# Mutating a minibinder against an Fe-S protein

The target is an Fe-S protein: MPDQIIKTPCVGLCSTVFGDRVCRGCKRFHHEIVNWNSYGEAEKRAVWLRLEQLLVQVMTAKLEVFDADKLRWQLTQRKIRFVANQSEYCWAYQLIARGARVITNVEAYGFVLLPEFRCWTLPDLRDAIDREFFLLSDAHYERYIAPSFLRDALGA

The starting minibinder is: HRRRLFSIEELRRALDKLRRRIEEAQEASEGGSSDDLRRAAHIFASYYHILQFMAKQAGDNSELREEIEELRRRAFELMQEARRRAAAQ

Predicted structure:
């Protein structure tokens, strides 16, 4: 598919104002939010790819998308914004994030919760996914981003 | 993870460099516009995060860890002050 104009991942509240290194909304790192408008295409794509990869890791531990076309159709019918060229697991996240209070039958949306989570309410699942996405993003910063900054500072 | 990726000598060099960079950002923000203050706040926040990582890397070296934590606290205070000053304009 042809690439779209690369938009910012965050359209909501940013939590990094108080020293958080990960935005609680979009899960970008603080420096990525600050520098977004100065980033070129490669940098913006790398940010989007990381966010997708981490979110898919969280989502596949909670649910299985068995009908991606149905999921896409449901998002469109409910006018829920989603990124079309991302994984269907990111689409499922958008549906849960925006519709957790009103969804009564997840199979009608093309996915099923893994057995461990079938007794969970969707609002509780939404909150767990968001917390885990935040924690995974923070762990990524600690493992890969912080060391890279420090090596750059040392001139290596 | 508690793996040591940086030597004590590397951490001390980084600490000296970050202290200088914080001082430079603080000086650059004196009398600055709201935009200058917001830029300084971003620099202080970035260094706050890196210093947190450095403190973990210092491990059992309590003297170095205390020095790193002192600068980390200063970076946080400077960030908050810059944000307050930017909002006051």
């Amino acid at each position: 598919m042809p690439d779209q104009i690369i938009k910012t991942p965050c359209v909501g509240l940013c939590s990094t104002v108080f020293g958080d290194r990960v935005c609680r909304g979009c899960k970008r790192f603080h420096h990525e939010i600050v520098n977004w408008n100065s980033y070129g295409e490669a940098e913006k794509r790398a940010v989007w790819l990381r966010l997708e990869q981490l979110l898919v890791q969280v989502m596949t531990a909670k649910l299985e998308v068995f009908d991606a076309d149905k999921l896409r159709w449901q998002l469109t019918q409910r006018k829920i914004r989603f990124v079309a060229n991302q994984s269907e697991y990111c689409w499922a996240y958008q549906l849960i994030a925006r519709g957790a209070r009103v969804i009564t039958n997840v199979e009608a949306y093309g996915f099923v919760l893994l057995p461990e989570f079938r007794c969970w309410t969707l609002p509780d699942l939404r909150d767990a996914i968001d917390r885990e996405f935040f924690l995974l993003s923070d762990a990524h910063y600690e493992r890969y981003i912080a060391p890279s900054f420090l090596r750059d500072a040392l001139g290596a | 993870h508690r793996r040591r990726l940086f030597s004590i000598e590397e951490l001390r060099r980084a600490l000296d460099k970050l202290r200088r960079r914080i001082e430079e950002a603080q000086e650059a923000s004196e009398g600055g516009s709201s935009d200058d203050l917001r830029r300084a706040a971003h620099i202080f926040a970035s260094y706050y995060h890196i210093l947190q990582f450095m403190a973990k890397q210092a491990g059992d070296n309590s003297e170095l860890r205390e020095e790193i934590e002192e600068l980390r606290r200063r970076a946080f205070e400077l960030m908050q002050e810059a944000r307050r000053r930017a909002a006051a304009q």

Every structure and binding effect described here is computed rather than measured.

## Helix 1, the leading loop and their helix 2 partners

What would you expect from the binder mutations p.Leu11Ser and p.Arg13His? In the starting design, the first template, Leu11 grazes target Leu150 and Arg13 rests on target Leu154.

Result: Expect much weaker binding. His13 still meets target Leu154, while Ser11 makes no lasting contact. Since Leu11 hardly reaches the target, it may matter more for supporting the binder's own fold.

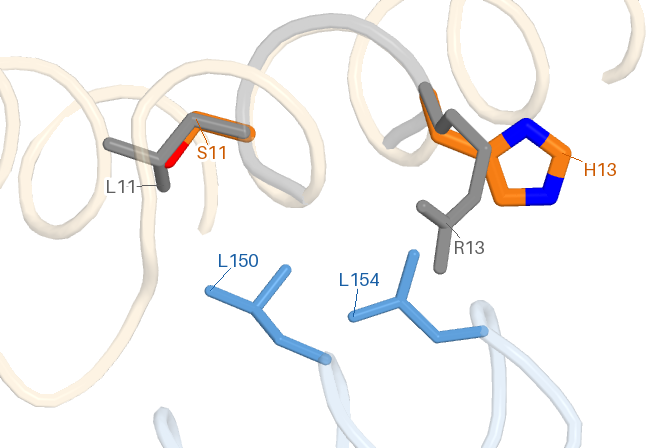
Binder p.Arg13His and p.Leu11Ser, with old side chains in gray, new ones in orange, and target Leu150 and Leu154 in blue. Only one of the repeated predictions is pictured each time, with dashes for its possible hydrogen bonds; some don't hold up in repeat predictions, and the text doesn't count them.

Do p.Arg13Gly and p.Ala45His improve binding? Binder Arg13 lies against target Leu154, and Ala45, on helix 2, just reaches target His30.

Result: No, predicted binding is worse. His45 gains packing and a hydrogen bond with target His30, but Gly13 nearly loses target Leu154. That loss, or glycine's tendency to loosen helices, may outweigh the new bond.

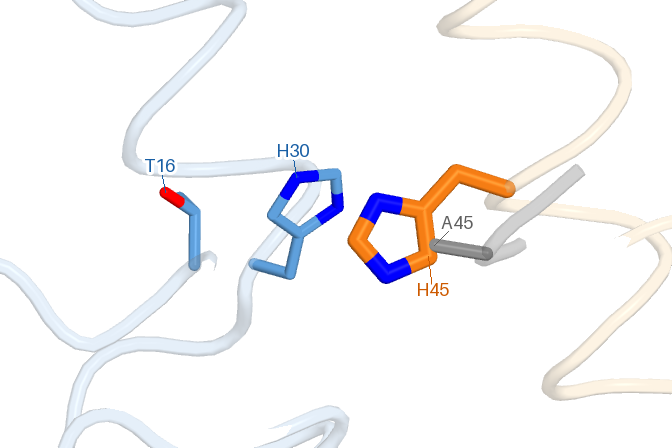
Binder p.Ala45His beside target Thr16 and His30.

What do p.Phe6Glu and p.Lys17Trp do to the interaction? Phe6, in the binder's leading loop, nestles among target Pro147, Leu150, Arg151 and Leu154. Lys17 hydrogen-bonds to the backbone of target Ala153.

Result: They are predicted to loosen it greatly, and the candidate cannot be placed reliably. A charged glutamate probably suits this largely nonpolar patch poorly, though the bulky tryptophan may contribute.

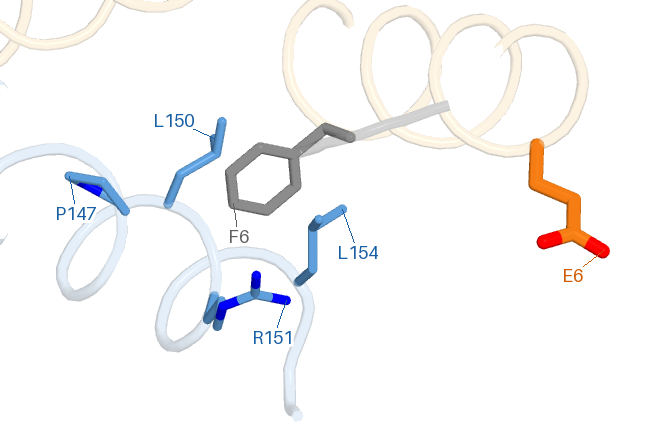
Binder p.Phe6Glu laid onto the template's pose, with target Pro147, Leu150, Arg151 and Leu154.

Will p.Arg3Glu and p.Leu11Trp let the binder engage more strongly? Binder Arg3 sits near target Arg143, another positive charge, and Leu11 brushes target Leu150.

Result: No, far less strongly in the prediction, with an uncertain binding position. Relieving charge repulsion should help in principle, so the suspicion falls on tryptophan being too large for position 11.

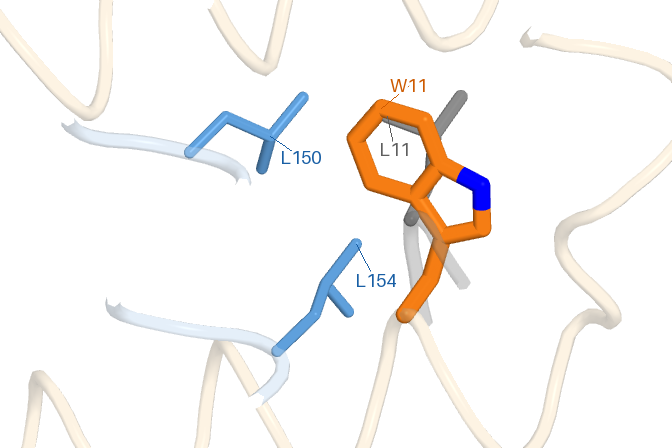
Binder p.Leu11Trp near target Leu150 and Leu154.

What would you expect from p.Leu5Phe and p.Ile50Phe? Binder Leu5 leans on target Pro147, and Ile50 on target Ala146 and Phe149.

Result: Expect far weaker binding. No dependable arrangement of the complex emerges. Both mutations stay hydrophobic but add bulk, which suggests that shape matters here as well as oiliness.

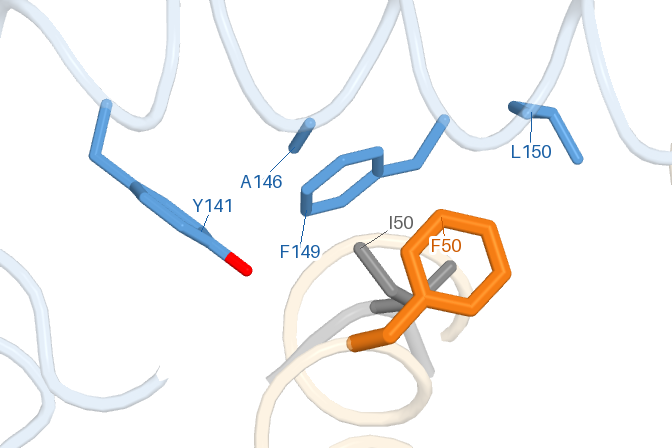
Binder p.Ile50Phe with target Tyr141, Ala146, Phe149 and Leu150.

Do p.Phe6Met and p.Ala45Glu improve binding? Binder Phe6 covers the patch around target Leu150, while Ala45 lightly touches target His30.

Result: No, computed binding is much worse, and the pose is unresolved. Flexible methionine may be a poor substitute for a flat ring, or glutamate may fit badly beside target His30.

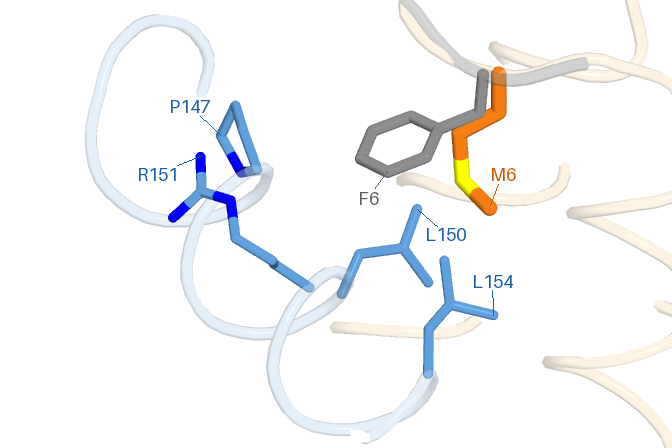
Binder p.Phe6Met with target Pro147, Leu150, Arg151 and Leu154.

What do p.Phe6His and p.Lys17Val do to the interaction? Binder Phe6 spans the target from Pro147 to Leu154, and Lys17 bonds to the backbone of target Ala153.

Result: They loosen the modelled interaction sharply. His6 retains only target Leu150, and Val17, whose side chain cannot hydrogen-bond, merely skims target Ala153. Either loss could explain the decline.

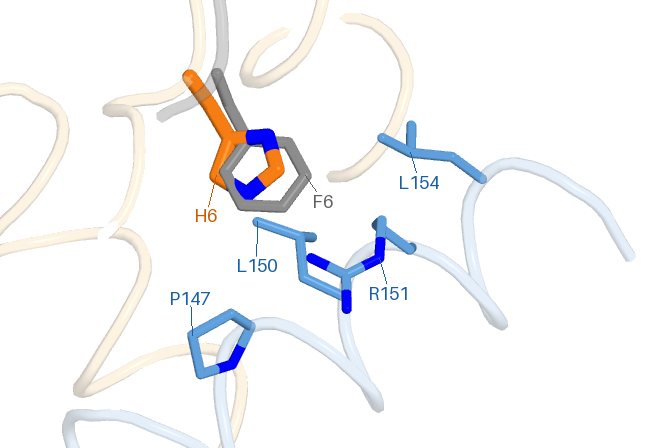
Binder p.Phe6His facing target Pro147, Leu150, Arg151 and Leu154.

Will p.Phe6Gln, p.Ala45Phe and p.Ile50Pro let the binder engage more strongly? Binder Phe6 sits on the target's Leu150 patch, Ala45 grazes target His30, and Ile50 meets target Ala146 and Phe149.

Result: No, it is expected to engage far less strongly, and its placement is doubtful. Proline may disrupt helix 2 while glutamine removes nonpolar surface from the loop, but the mutations' effects cannot be separated.

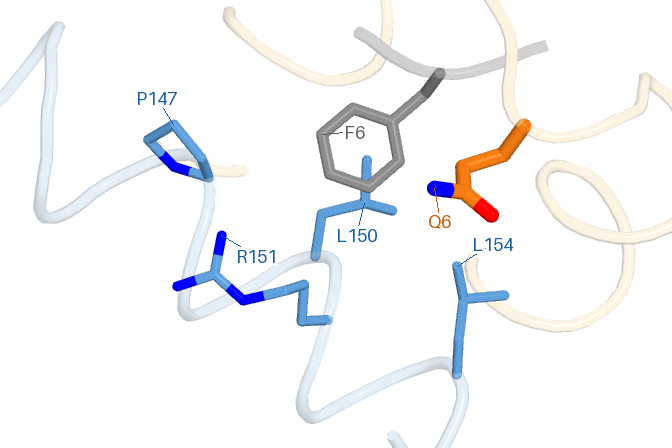
Binder p.Phe6Gln beside target Pro147, Leu150, Arg151 and Leu154.

## Around the target's C-terminal helix

What would you expect from p.Lys17Asn and p.Ser46His? Binder Lys17 donates a hydrogen bond to the backbone of target Ala153, and Ser46 scarcely reaches target His30.

Result: Expect stronger binding, and this candidate becomes the template. Asn17 keeps the backbone bond, His46 settles against target Phe149, and binder Ile50 picks up target Leu150. Fuller coverage of this hydrophobic face plausibly helps, although neither mutation is tested alone.

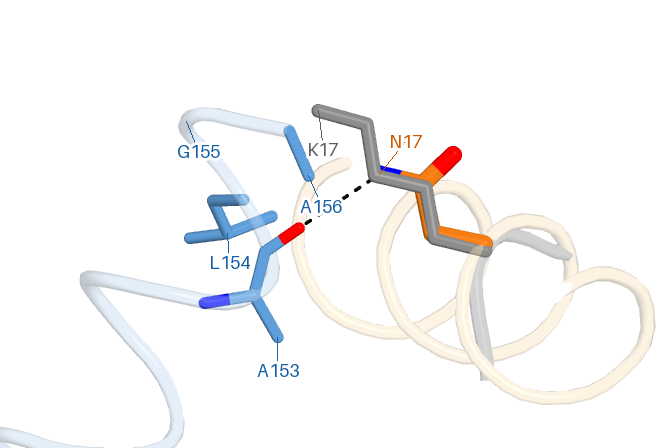
Binder p.Lys17Asn with target Ala153, Leu154, Gly155 and Ala156.

Do p.Ala14Val and p.Phe53Ser improve binding? Binder Ala14 touches target Leu154, and Phe53 lies across target Glu142, Ala146, Pro147 and Leu150.

Result: No, the predicted effect is roughly neutral, so the template stays. Val14 contacts target Ala153 and Leu154, while Ser53 hydrogen-bonds to target Arg21 and Glu142. Binder Leu5 gains a backbone bond to target Arg151, and Phe6 loses target Leu154. The new contacts may offset the missing ring.

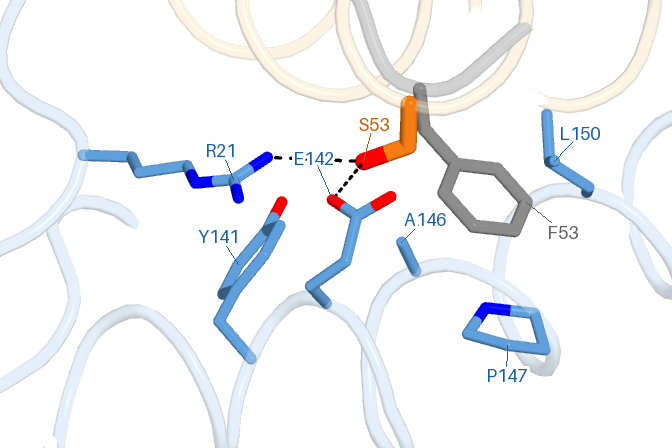
Binder p.Phe53Ser with target Arg21, Glu142, Ala146, Pro147 and Leu150.

What do p.Arg13Gly and p.Ile50Ala do to the interaction? Binder Arg13 rests on target Leu154, and Ile50 now presses against target Phe149 and Leu150.

Result: They loosen it severely in the prediction, leaving no trustworthy pose. Shortening both side chains probably uncovers hydrophobic target surface, and glycine may also destabilize helix 1.

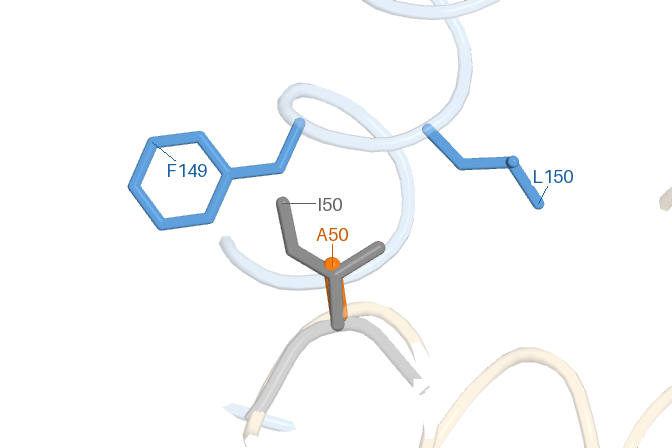
Binder p.Ile50Ala opposite target Phe149 and Leu150.

Will p.Phe6Val, p.His46Phe and p.Phe53Met let the binder engage more strongly? Binder Phe6 and Phe53 share target Pro147 and Leu150 among their contacts, and His46 meets target Phe149.

Result: No, computed engagement is far weaker. The complex is too uncertain to read contacts from. Losing Phe6 is a likely contributor, given the other candidates that replace it.

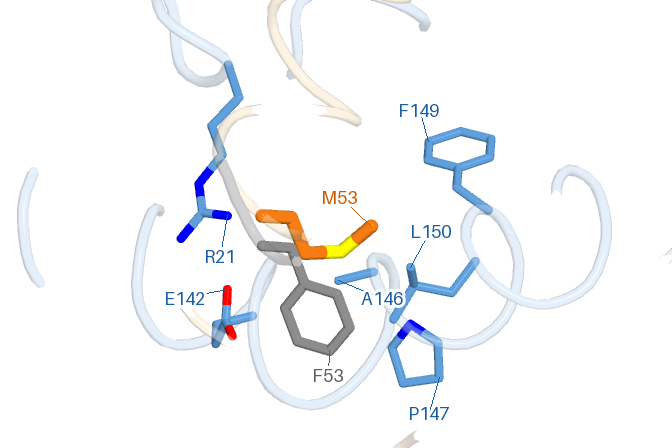
Binder p.Phe53Met with target Glu142, Ala146, Pro147 and Leu150.

What would you expect from p.Arg13Phe and p.His49Gln? Binder Arg13 contacts target Leu154. His49 bonds to the backbone of target Gly19 and lies against target Asp20, Arg21 and His30.

Result: Expect weaker binding. Phe13 keeps target Leu154. Gln49 holds target Arg21 and hydrogen-bonds to target His30 but gives up Gly19 and Asp20, while binder Ile50 loses target Leu150. The reduced packing may cost more than the new bond returns.

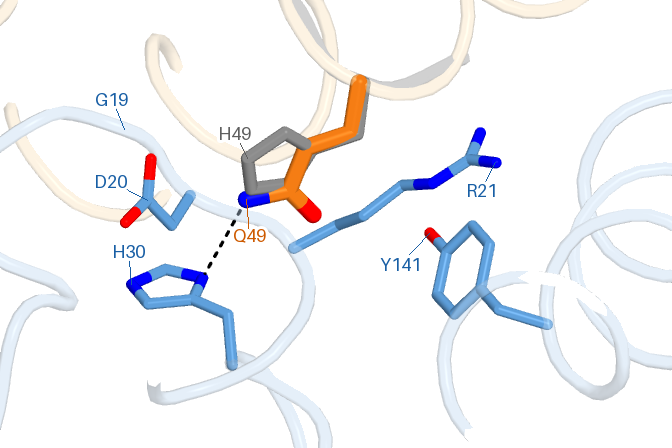
Binder p.His49Gln with target Gly19, Asp20, Arg21 and His30.

Do p.Leu11Ala and p.Arg13Phe improve binding? Binder Leu11 is only marginally in contact with target Leu150, and Arg13 leans on target Leu154.

Result: No, predicted binding is much worse. The binder shifts: Ala11 has no stable contact, Phe13 only brushes target Leu154, and binder Phe6, Glu10 and Tyr48 lose target Pro147, Leu154 and Gly19, respectively. The previous candidate also carries Phe13 and suffers less, which suggests a structural role for Leu11.

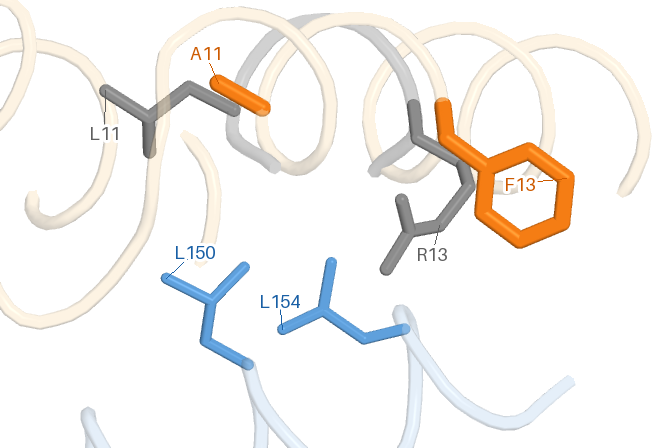
Binder p.Arg13Phe and p.Leu11Ala near target Leu150 and Leu154.

What do p.Leu5Phe and p.Leu11Ile do to the interaction? Binder Leu5 sits on target Pro147, and Leu11 skims target Leu150.

Result: Nothing notable; the modelled interaction holds and the template stays. Phe5 keeps target Pro147, Ile11 makes no persistent contact, and target Leu150 trades binder Ile50 for Ala14. Isoleucine probably preserves the bulk needed at position 11. Tolerance of Phe5 here also points to p.Ile50Phe as the likelier problem in their earlier pairing.

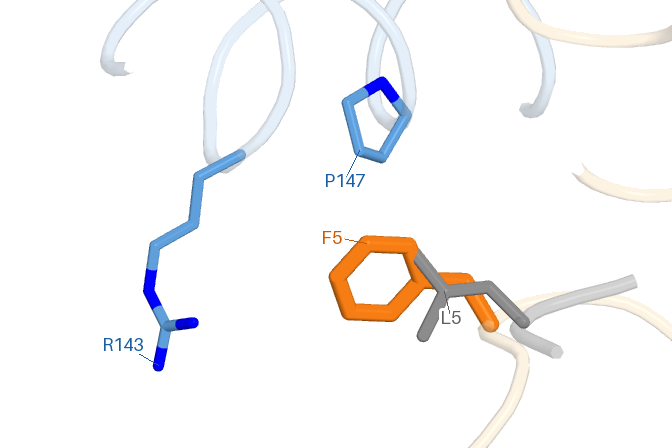
Binder p.Leu5Phe beside target Arg143 and Pro147.

## The target's Gly19 loop, Glu142 and chain end

Will p.Tyr48Lys and p.Phe53Tyr let the binder engage more strongly? Binder Tyr48 rests against target Gly19, and Phe53 covers target Glu142, Ala146, Pro147 and Leu150.

Result: Yes, more strongly by prediction, and this candidate becomes the template. Lys48 hydrogen-bonds to the backbone of target Gly19, while Tyr53 preserves the ring's contacts. An exposed loop backbone plausibly suits lysine's flexible donor, though tyrosine may share the credit.

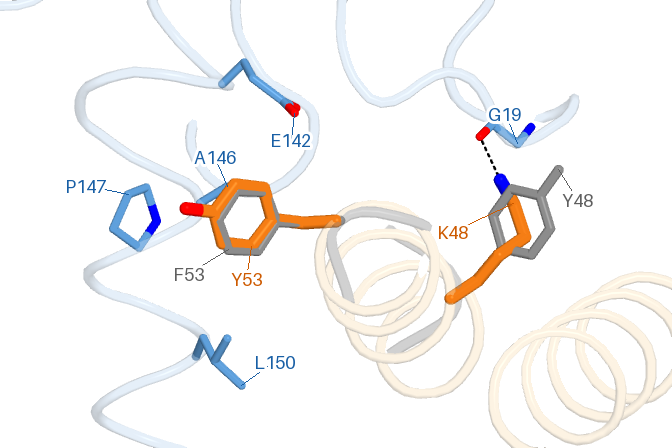
Binder p.Phe53Tyr and p.Tyr48Lys with target Gly19, Glu142, Ala146, Pro147 and Leu150.

What would you expect from binder p.Arg21Leu, p.His49Leu and p.Gln52Glu? The binder's Arg21 touches target Ala153. His49 bonds to target Gly19 and contacts target Asp20, Arg21 and His30, while Gln52 grazes the target's Arg21.

Result: Expect stronger binding, and all three mutations enter the template. Leu49 lies against target Arg21 and His30, Leu21 just reaches target Ala156, and Glu52 has no regular target partner. Binder Asn17 now touches target Ala156, and binder Arg20 and Arg83 gain bonds to the backbones of target Ala156 and Thr16, respectively. The mutated residues' own contacts do not explain the gain, so it may be indirect.

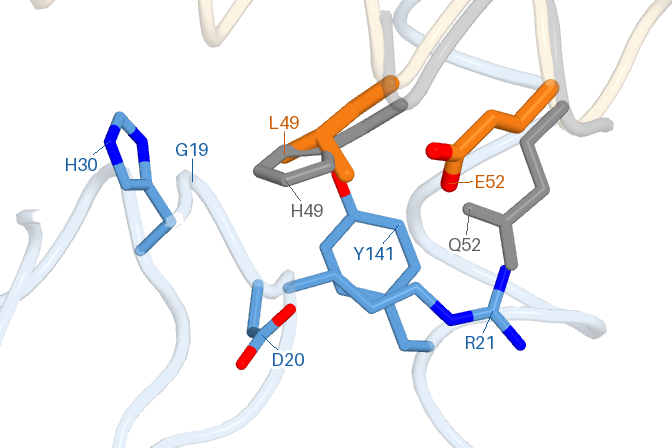
Binder p.His49Leu and p.Gln52Glu with target Gly19, Asp20, Arg21, His30 and Tyr141.

Do p.Ala14Tyr, p.Arg20Ala and p.Lys56Tyr improve binding? Binder Ala14 fits against target Leu154, and Arg20 bonds to the backbone of target Ala156. Lys56 forms a salt bridge with target Glu142, close to the like-charged target Arg21.

Result: No, computed binding is far worse, and the binder sits differently. Tyr14 meets target Arg131 and Glu132, hydrogen-bonding to the latter. Ala20 loses contact, and Tyr56 touches target Glu142 without a salt bridge. Crowding at position 14 and the lost polar links could each displace the binder.

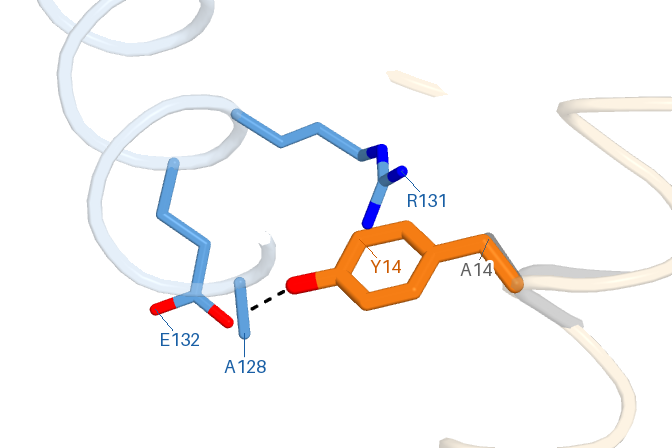
Binder p.Ala14Tyr, with the template laid onto the new pose, beside target Ala128, Arg131 and Glu132.

## The whole interface

The best design carries p.Lys17Asn, p.Arg21Leu, p.Ser46His, p.Tyr48Lys, p.His49Leu, p.Gln52Glu and p.Phe53Tyr. It is predicted to bind far better than the starting design, with a confidently modelled interface.

Its sequence is: HRRRLFSIEELRRALDNLRRLIEEAQEASEGGSSDDLRRAAHIFAHYKLILEYMAKQAGDNSELREEIEELRRRAFELMQEARRRAAAQ

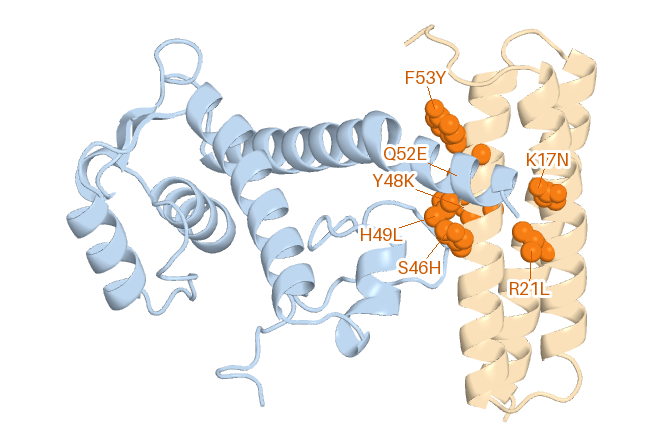
The final complex, with the target in pale blue, the binder in pale orange and side chains that differ from the start as orange spheres.

What does this target want from a binder? Because the mutations come in groups, preferences at single positions are inferences. The predictions favor close coverage of the target's hydrophobic face from Ala146 to Leu154. On the binder, that means phenylalanine at 6, isoleucine at 50 and histidine at 46, supported by leucine or isoleucine at 11, arginine at 13 and a small residue at 14. Tyrosine suits position 53, although a hydrogen-bonding serine is tolerated alongside Val14.

Around that face, the predictions favor hydrogen-bond donors that reach the target's backbone: binder Asn17 and Arg20 at the target's chain end, and binder Lys48 and Arg83 at its Thr16 to Gly19 loop. Binder Leu49 supplies packing on target Arg21 and His30, and Lys56 a positive partner for target Glu142.

They disfavor candidates that replace binder Phe6, markedly shrink or enlarge positions 11 or 50, put a large ring at 14, or introduce glycine or proline into the contacting helices.